Design review of a minibinder against a tetracyclin repressor-like domain

The target is Tetracyclin repressor-like C-terminal domain-containing protein.

Target sequence: MHHYFGSKDKLFLAAIQAPADPGDFLPEVLAGGRDDLGRNVVRMLLRVWDGPMRPAALALVRSAVTNEWSARLLREFLVSQVLRRVVGTLDMPAREREIRGSLAASQLIGLVVGRYVLKLEPLVSASPDWLAATVGPNVQRYLTGPIELPEP

Starting minibinder sequence: SPGEAVAEQLVRDARAEAGDDGYATTAGLTLLLNFGRLFARDLRRAIANGEPGLAALQQALSEFEDFIQVHEDAL

Computed backbone of the complex, before any changes:
């Protein structure tokens, strides 16, 4: 019976509500247009990490420090499933998109490590809105702002 | 297998972080399962498209199938 739900029903409901495909939260990131990408990516990141997925997300980040397989998984999903889609909406050469996405990823990883792994008190006590407003411009600069690209 | 070993450790770590919050545990394990499924899908696509390194792709897919199985069993 498709309407019968037991303990596996909580898993099913979690799976359909949790981002199973990075494209599920892309409209929210793009909602304010090109100039709001940095703020919105940070806001989305914090929503995931302050939600029920934190224990698994934290475990993956910790594992990635010492485990190459976990590092590949984290890198692939952060870069290819989230940031590549964000930078893919930008009209620029593919090499530039990869560089900008990687720089943005490094900033986001640093925020995650500082707030959730190292638990630096100012970052822990800061509101998601303040972090999005403060860190978001740095991410925005990497995505769309002025940077000096390395020579090929 | 490496995929099985990593998954078993991630299940333990996720449960430890969630404590007695069953919803947070289920949501977190579902996230890892879905990540594994998406990556396995990409590997199957690469194999079907004839991308170079067939043996390495097949090995990676086998490891991610083990990863997926551990997370399915943990739920």
């Amino acid at each position: 019976m498709h309407h019968y739900f037991g303990s596996k029903d909580k898993l099913f409901l979690a799976a359909i509500q949790a981002p199973a495909d990075p494209g599920d939260f892309l409209p929210e990131v793009l909602a304010g247009g090109r100039d709001d990408l940095g703020r919105n990516v940070v806001r989305m990141l914090l929503r995931v990490w302050d939600g029920p997925m934190r224990p698994a997300a934290l475990a993956l980040v910790r594992s990635a420090v010492t485990n190459e397989w976990s590092a590949r998984l984290l890198r692939e999903f952060l870069v290819s499933q989230v940031l590549r889609r964000v930078v893919g909406t930008l009209d620029m050469p593919a090499r530039e998109r990869e560089i900008r996405g990687s720089l943005a990823a490094s900033q986001l990883i640093g925020l995650v490590v500082g707030r959730y792994v190292l638990k630096l008190e100012p970052l822990v006590s800061a509101s998601p809105d303040w972090l999005a407003a403060t860190v978001g411009p740095n991410v925005q600069r990497y995505l769309t702002g002025p940077i000096e690209l390395p020579e090929p | 297998s490496p995929g099985e070993a990593v998954a078993e450790q991630l299940v333990r770590d996720a449960r430890a972080e969630a404590g007695d919050d069953g919803y947070a545990t289920t949501a977190g394990l579902t996230l890892l399962l879905n990540f594994g499924r998406l990556f396995a899908r990409d590997l199957r696509r690469a194999i079907a498209n004839g991308e170079p390194g067939l043996a390495a792709l097949q090995q990676a897919l086998s490891e991610f199938e083990d990863f997926i199985q551990v997370h399915e069993d943990a739920l």

All structures and outcomes here are computed predictions, untested by experiment.

Round 1 makes Thr30→Ser/Leu38→Tyr in the starting design, the first reference. Both sit on binder helix 2, where Thr30 grazes target Ala15 and Leu38 rests against target Asp21, Pro22 and Phe77. The predicted outcome for target engagement is a loss. The variant has no reliable pose, so contacts cannot show whether the lost methyl group or the added phenol is responsible.

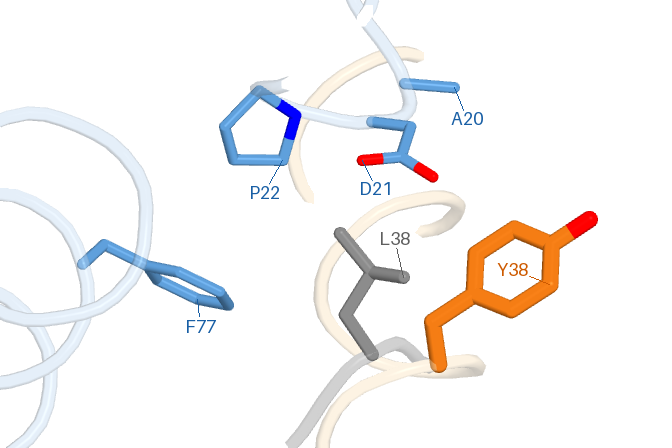
Leu38→Tyr is overlaid on the reference pose, with the old side chain gray, the new one orange, and target Asp21, Pro22 and Phe77 blue. Dashes in these pictures mark polar contacts in a single prediction; some don't hold up in repeat predictions, and the text doesn't count them.

Round 2 tries Glu17→Gln/Phe64→Trp. On helix 1, Glu17 touches target Pro55 and forms a salt bridge with target Arg62, while Phe64 on helix 3 meets target Trp69. The expected effect is that binding gets weaker. The new contacts are uncertain, but a larger ring at position 64 may be hard to fit beside the target's tryptophan.

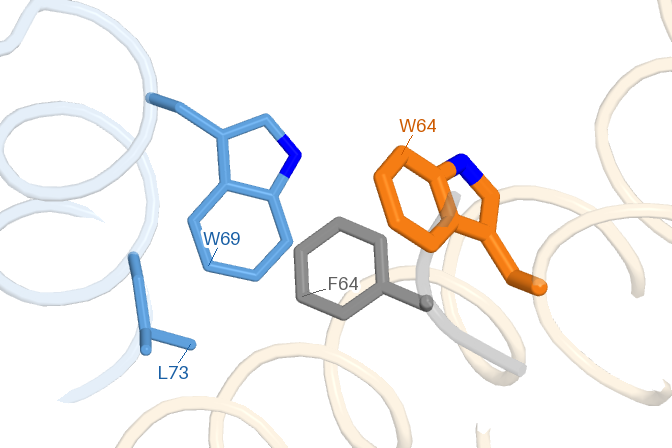
Phe64→Trp is overlaid on the reference pose beside target Trp69 and Leu73.

Round 3 makes Leu31→Ala/Phe39→Ser, changing helix 2 residues that lie against target Met53 and Glu76, respectively. Carrying these mutations, the design is predicted to be a weaker binder than the reference. It cannot be placed with confidence. Both side chains shrink considerably, which plausibly leaves too little surface to bury against the target.

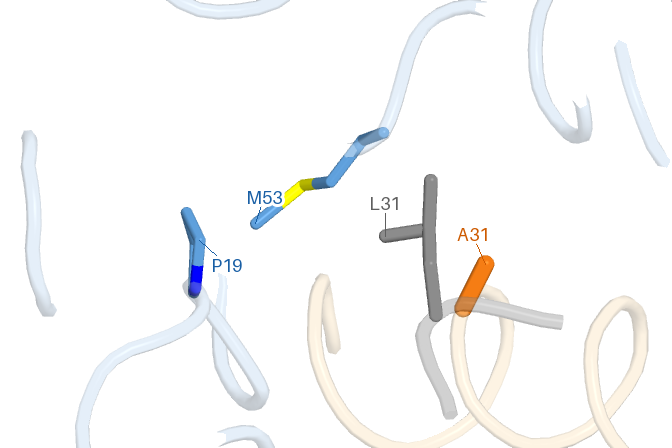
Leu31→Ala is overlaid on the reference pose near target Pro19 and Met53.

Round 4 tests Leu38→Met/Asp42→Leu. Leu38 covers the target patch around Pro22 and Phe77, and Asp42, a turn further along helix 2, sits near the like charge of target Glu76. In the prediction, the pair seems to hurt binding. No dependable pose emerges, and any relief of charge repulsion is apparently outweighed by other costs.

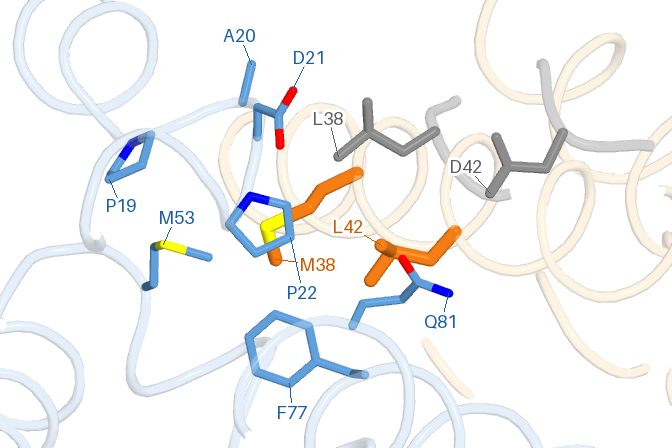
Leu38→Met/Asp42→Leu is shown with target Asp21, Pro22, Phe77 and Gln81.

Round 5 introduces Ala27→Trp/Leu31→Ile on helix 2, where Ala27 contacts target Pro52 and Leu31 contacts target Met53. Predicted affinity declines from the reference. The bound arrangement is unresolved. Tryptophan may overfill a close approach, or isoleucine's branch near the backbone may fit less well than leucine's shape.

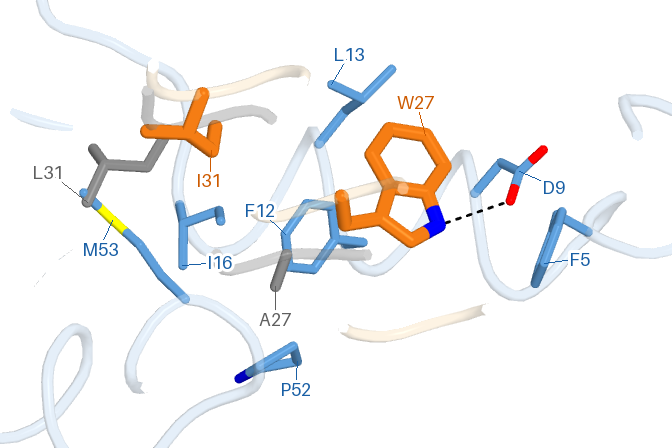
Ala27→Trp/Leu31→Ile is shown with target Phe12, Ile16, Pro52 and Met53.

Round 6 pairs Asp13→Val/Phe67→Tyr. Asp13 on helix 1 only brushes target Ala59, whereas Phe67 on helix 3 leans on target Trp69 and Leu73. The computed outcome is a loss of engagement. There are no trustworthy contacts to explain it, though one possibility is that the interface rim at position 13 prefers a polar residue.

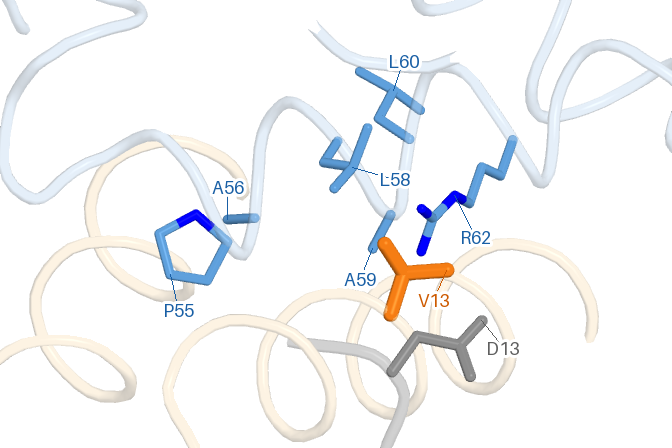
Asp13→Val is overlaid on the reference pose near target Leu58, Ala59 and Arg62.

Round 7 makes Gly3→Leu/Asn34→Ile. Gly3, early in helix 1, has marginal contact with target Trp69, and Asn34 on helix 2 meets target Ala20. Binding is expected to get weaker. Both mutations add hydrophobic bulk, but with no settled pose the loss cannot be traced to either site.

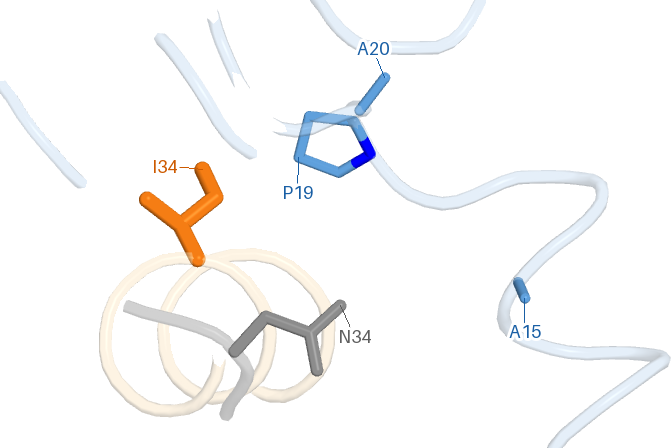
Asn34→Ile is shown with target Ala15, Pro19 and Ala20.

Round 8 changes two neighbours with Thr30→Val/Leu31→Val. Thr30 just reaches target Ala15, and Leu31 sits against target Met53. With these valines, the design is predicted to bind more weakly than the reference. Its placement is uncertain. Alanine, isoleucine and valine at position 31 have now all accompanied losses, suggesting that leucine's reach and shape matter, although each came with a second mutation.

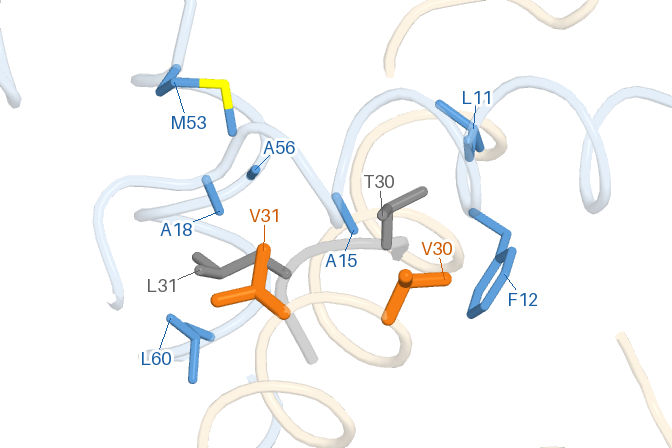
Thr30→Val/Leu31→Val is shown with target Ala15, Met53 and Ala56.

Round 9 tries Leu10→Ile/Asp42→Val. Leu10 on helix 1 nestles against target Ala59 and Leu60, and Asp42 lies close to target Glu76. As modelled, the change seems to hurt binding. No reliable complex results. Both new residues are beta-branched, which could disturb the helices or their packing.

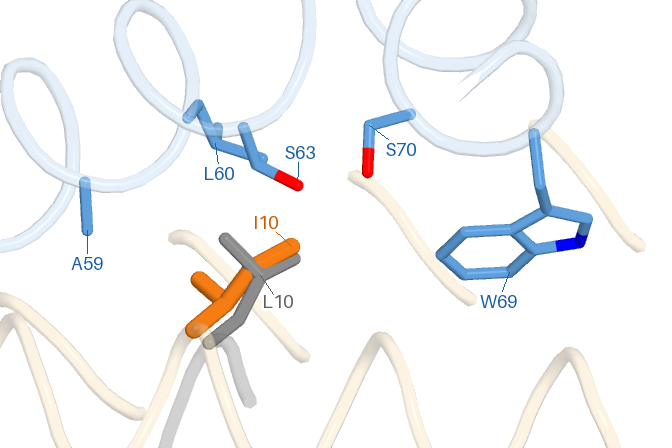
Leu10→Ile is shown with target Ala59, Leu60, Ser63 and Trp69.

Round 10 tests Asp13→Ile/Ala24→Phe. Asp13 skims target Ala59, and Ala24, near the start of helix 2, touches target Pro52. Expected affinity falls below that of the reference. The new contacts are unknown, but phenylalanine may need more room than alanine leaves, and position 13 again loses its charge.

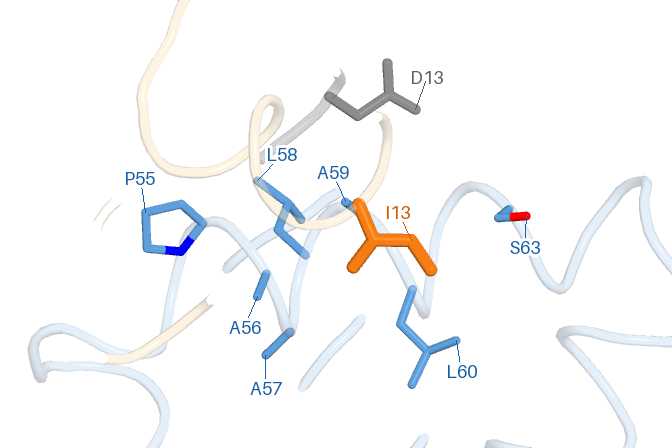
Asp13→Ile is overlaid on the reference pose near target Pro55, Ala56 and Ala59.

Round 11 makes Ala14→Ser/Leu31→Ala. Ala14 on helix 1 contacts target Ala56, and Leu31 contacts target Met53. The predicted result for engagement is a loss. Although the pose is unreliable, reduced hydrophobic packing is a reasonable guess, since one side chain turns polar and the other is cut short.

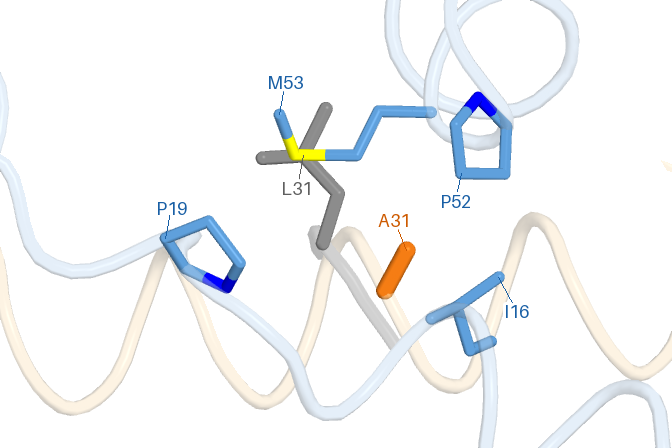
Leu31→Ala is shown with target Ile16, Pro52 and Met53.

Round 12 introduces Leu29→Trp/Leu38→Trp on helix 2. Leu29 lightly touches target Ala56, and Leu38 lies on target Asp21, Pro22 and Phe77. The predicted effect is weaker binding, so the starting design remains the reference. Without a credible pose, it is unclear whether one bulky ring or both cause the difficulty.

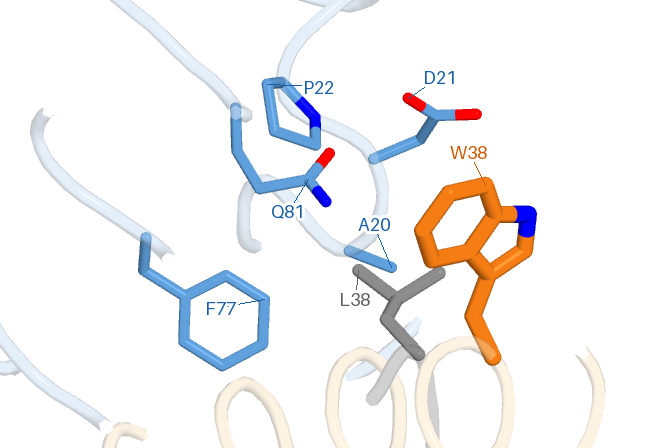
Leu38→Trp is overlaid on the reference pose near target Pro22, Phe77 and Gln81.

Round 13 tries Phe39→Arg/Phe64→Thr. Phe39 holds its ring against the acidic target Glu76, and Phe64 contacts target Trp69. Carrying this pair, the design is predicted to be a far stronger binder, and it becomes the reference.

Arg39 forms a salt bridge with target Glu76 and lies along target Leu73, despite the nearby positive charge of target Arg72. Thr64 hardly reaches target Trp69, and binder Asp42 gains a hydrogen bond to target Ser80. Arginine's long stem and charged tip appear to suit this mixed surface, while threonine may relieve crowding. Neither mutation is tested alone, so the credit cannot be divided.

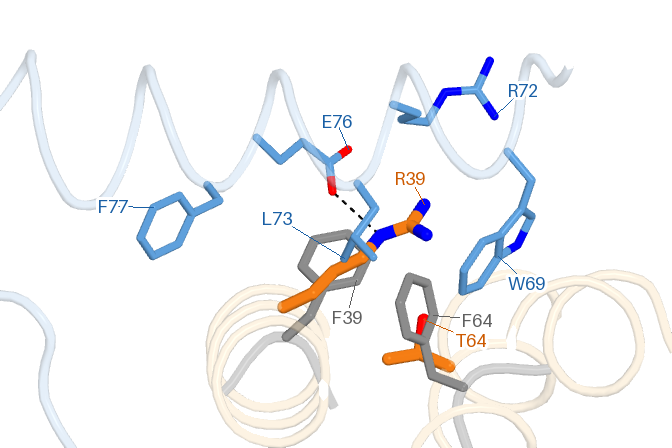
Phe39→Arg/Phe64→Thr is shown with target Trp69, Arg72, Leu73 and Glu76.

Round 14 makes Leu10→Tyr/Phe35→Trp in the new reference. Leu10 contacts target Ala59 and Leu60, and Phe35 on helix 2 sits among target Leu60, Leu73 and Phe77. The pair seems to hurt predicted binding severely and is dropped. No convincing pose remains. Both positions face the same hydrophobic patch, which probably cannot accommodate the extra bulk and polar ring groups.

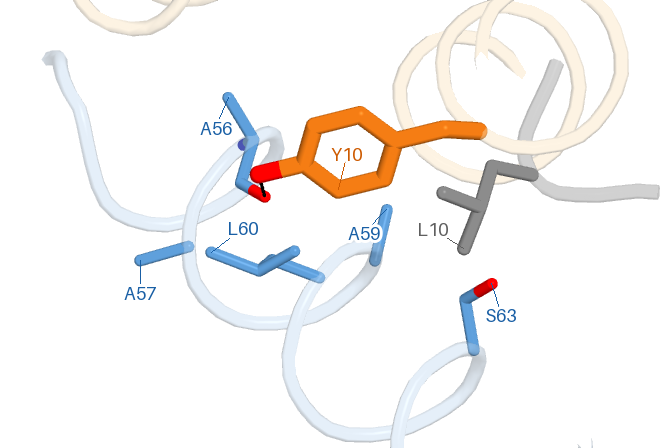
Leu10→Tyr is shown with target Ala56, Ala59, Leu60 and Ser63.

Round 15 tests Ala14→Val/Gly28→Ser. Ala14 rests on target Ala56, while Gly28 on helix 2 makes only glancing contact with target Pro52, Met53 and Ala56. Predicted affinity improves over the reference, and both mutations are carried forward.

Val14 and Ser28 each touch target Pro55 and Ala56, and Ser28 hydrogen bonds to the target backbone at Pro52 and Ala56. Binder Leu31 now also reaches target Ala56. These modest enlargements plausibly fill spare space. The salt bridge from binder Glu17 to target Arg62 disappears, which suggests it is dispensable.

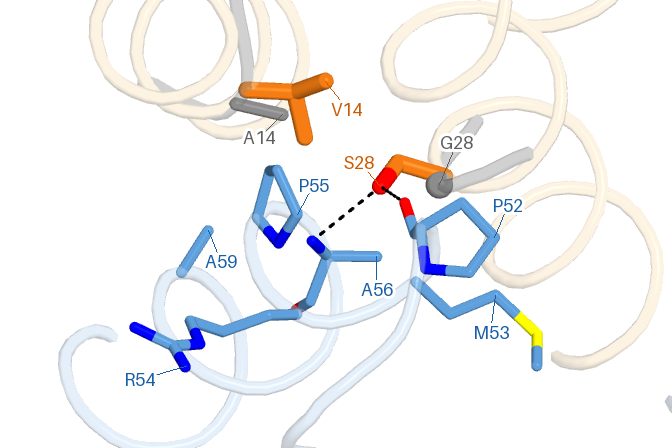
Ala14→Val/Gly28→Ser is shown with target Pro52, Met53, Pro55 and Ala56.

Round 16 pairs Phe35→Ile/Phe67→Tyr. In the current reference, Phe35 contacts target Leu60 and Phe77, and Phe67 contacts target Trp69 and Leu73. The computed outcome for engagement is an improvement, making this variant the reference.

Ile35 settles against target Leu73 and Phe77, while Tyr67 keeps the partners of the old ring. A compact aliphatic residue may fit position 35 better, although the tyrosine could also contribute. Because Phe67→Tyr was part of the loss in round 6, suspicion there shifts toward Asp13→Val, with the caveat that the surrounding sequence differs.

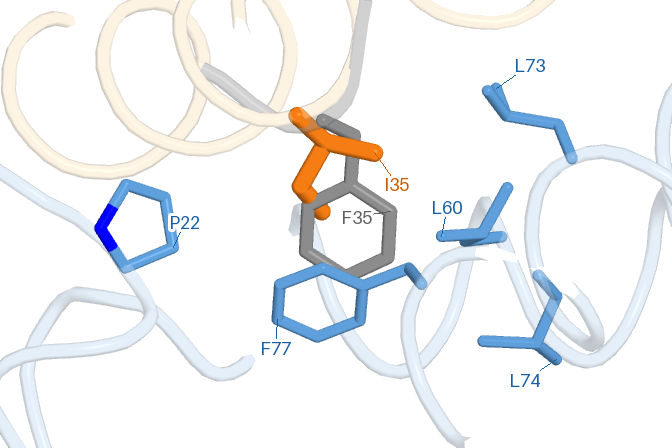
Phe35→Ile is shown with target Leu60, Leu73 and Phe77.

Round 17 makes Glu17→Val/Arg39→Tyr. Glu17 now lies against target Pro55 and Leu58, and Arg39 contacts target Leu73 and pairs with target Glu76. Binding is expected to get neither stronger nor weaker, and the reference stands.

Val17 retains only target Pro55. Tyr39 covers target Leu73 and Glu76 and hydrogen bonds to target Arg72. That bond and the removal of charge repulsion may offset the lost salt bridge.

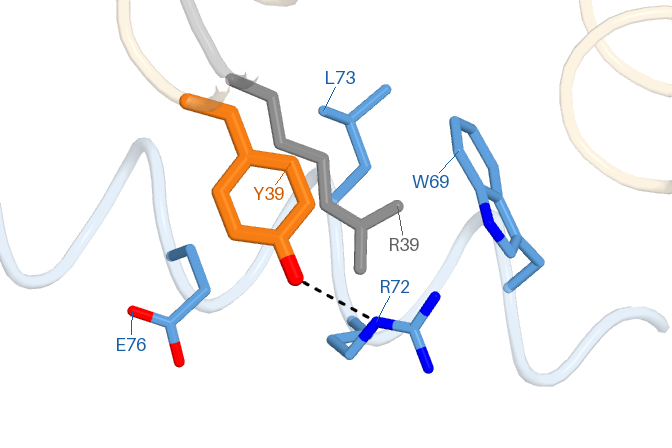
Arg39→Tyr is shown with target Arg72, Leu73 and Glu76.

Round 18 tries Leu38→Phe/Glu63→Gln. Leu38 now touches target Phe77 and Gln81, while Glu63 on helix 3 lies against target Trp69 and hydrogen bonds to it. With these mutations, the design is predicted to bind about as well as the reference, which is kept.

Phe38 preserves leucine's contacts and adds target Asp21, so a ring can apparently fit here. Gln63 keeps both the packing and the hydrogen bond, implying that neither needs a negative charge.

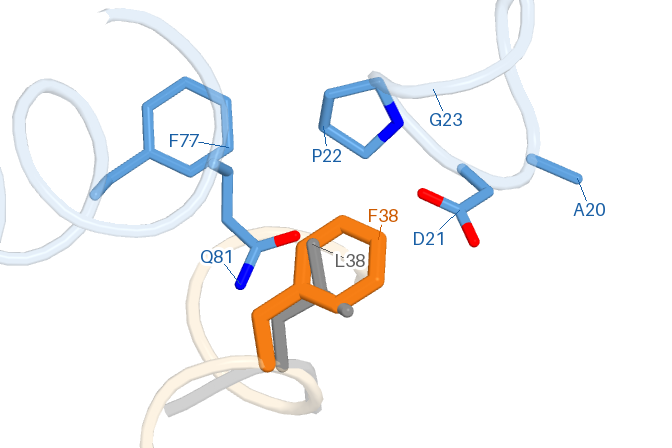
Leu38→Phe is shown with target Asp21, Phe77 and Gln81.

Round 19 tests Asn34→Val/Arg39→Trp. Asn34 now only grazes target Ala20, and Arg39 spans target Leu73 and Glu76. The pair seems neutral for predicted binding and is not carried forward.

Val34 meets target Phe5, and Trp39 lies on target Leu73 and Glu76 without a salt bridge. Binder Arg37 and Arg41 pick up target Tyr4, and binder Asp42 regains a hydrogen bond to target Ser80 that the reference has lost. These additions may merely compensate for the missing charge pair, or may contribute little.

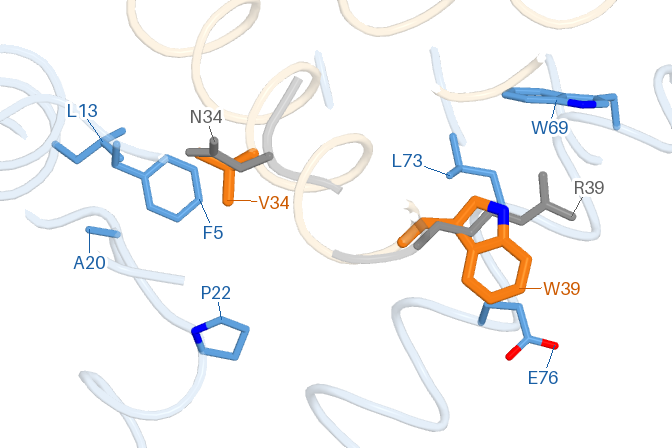
Asn34→Val/Arg39→Trp is shown with target Phe5, Ala20, Leu73 and Glu76.

The best design overall is the round 16 variant, predicted to bind far better than the start. It carries Ala14→Val/Gly28→Ser/Phe35→Ile/Phe39→Arg/Phe64→Thr/Phe67→Tyr.

Final sequence: SPGEAVAEQLVRDVRAEAGDDGYATTASLTLLLNIGRLRARDLRRAIANGEPGLAALQQALSETEDYIQVHEDAL

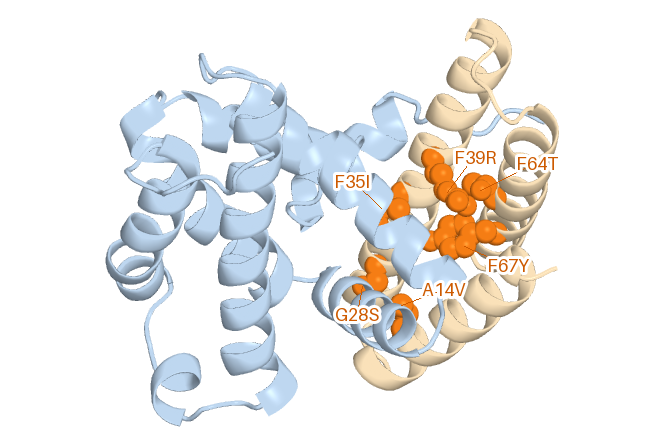
The whole final complex is shown with the target pale blue, the binder pale orange, and side chains that differ from the start as orange spheres.

The predictions favor a closely fitted, mostly hydrophobic face, though the paired mutations make each positional preference an inference. Against the target stretch from Pro52 to Leu60, they favor leucine at binder positions 10 and 31, valine at 14, alanine at 24 and 27, and a serine at 28 that can hydrogen bond to the backbone. Against target Leu73, Phe77 and Gln81, they favor isoleucine at binder position 35 and leucine or phenylalanine at 38.

Binder position 39 appears to want a large side chain with a polar group, spanning target Leu73 and Glu76, and arginine, tyrosine and tryptophan fare similarly. Around target Trp69, the favored binder has valine at 6, glutamate or glutamine at 63, a small residue such as threonine at 64, and an aromatic ring at 67.

The predictions argue against shortening or reshaping binder Leu31, replacing binder Asp13 or Asp42 with hydrophobic residues, and placing bulky rings at binder positions 10, 24 or 27. Tryptophan at binder positions 29, 35, 38 or 64 likewise appears only in variants expected to bind more weakly. Fit seems to matter more on this target than added hydrophobic bulk.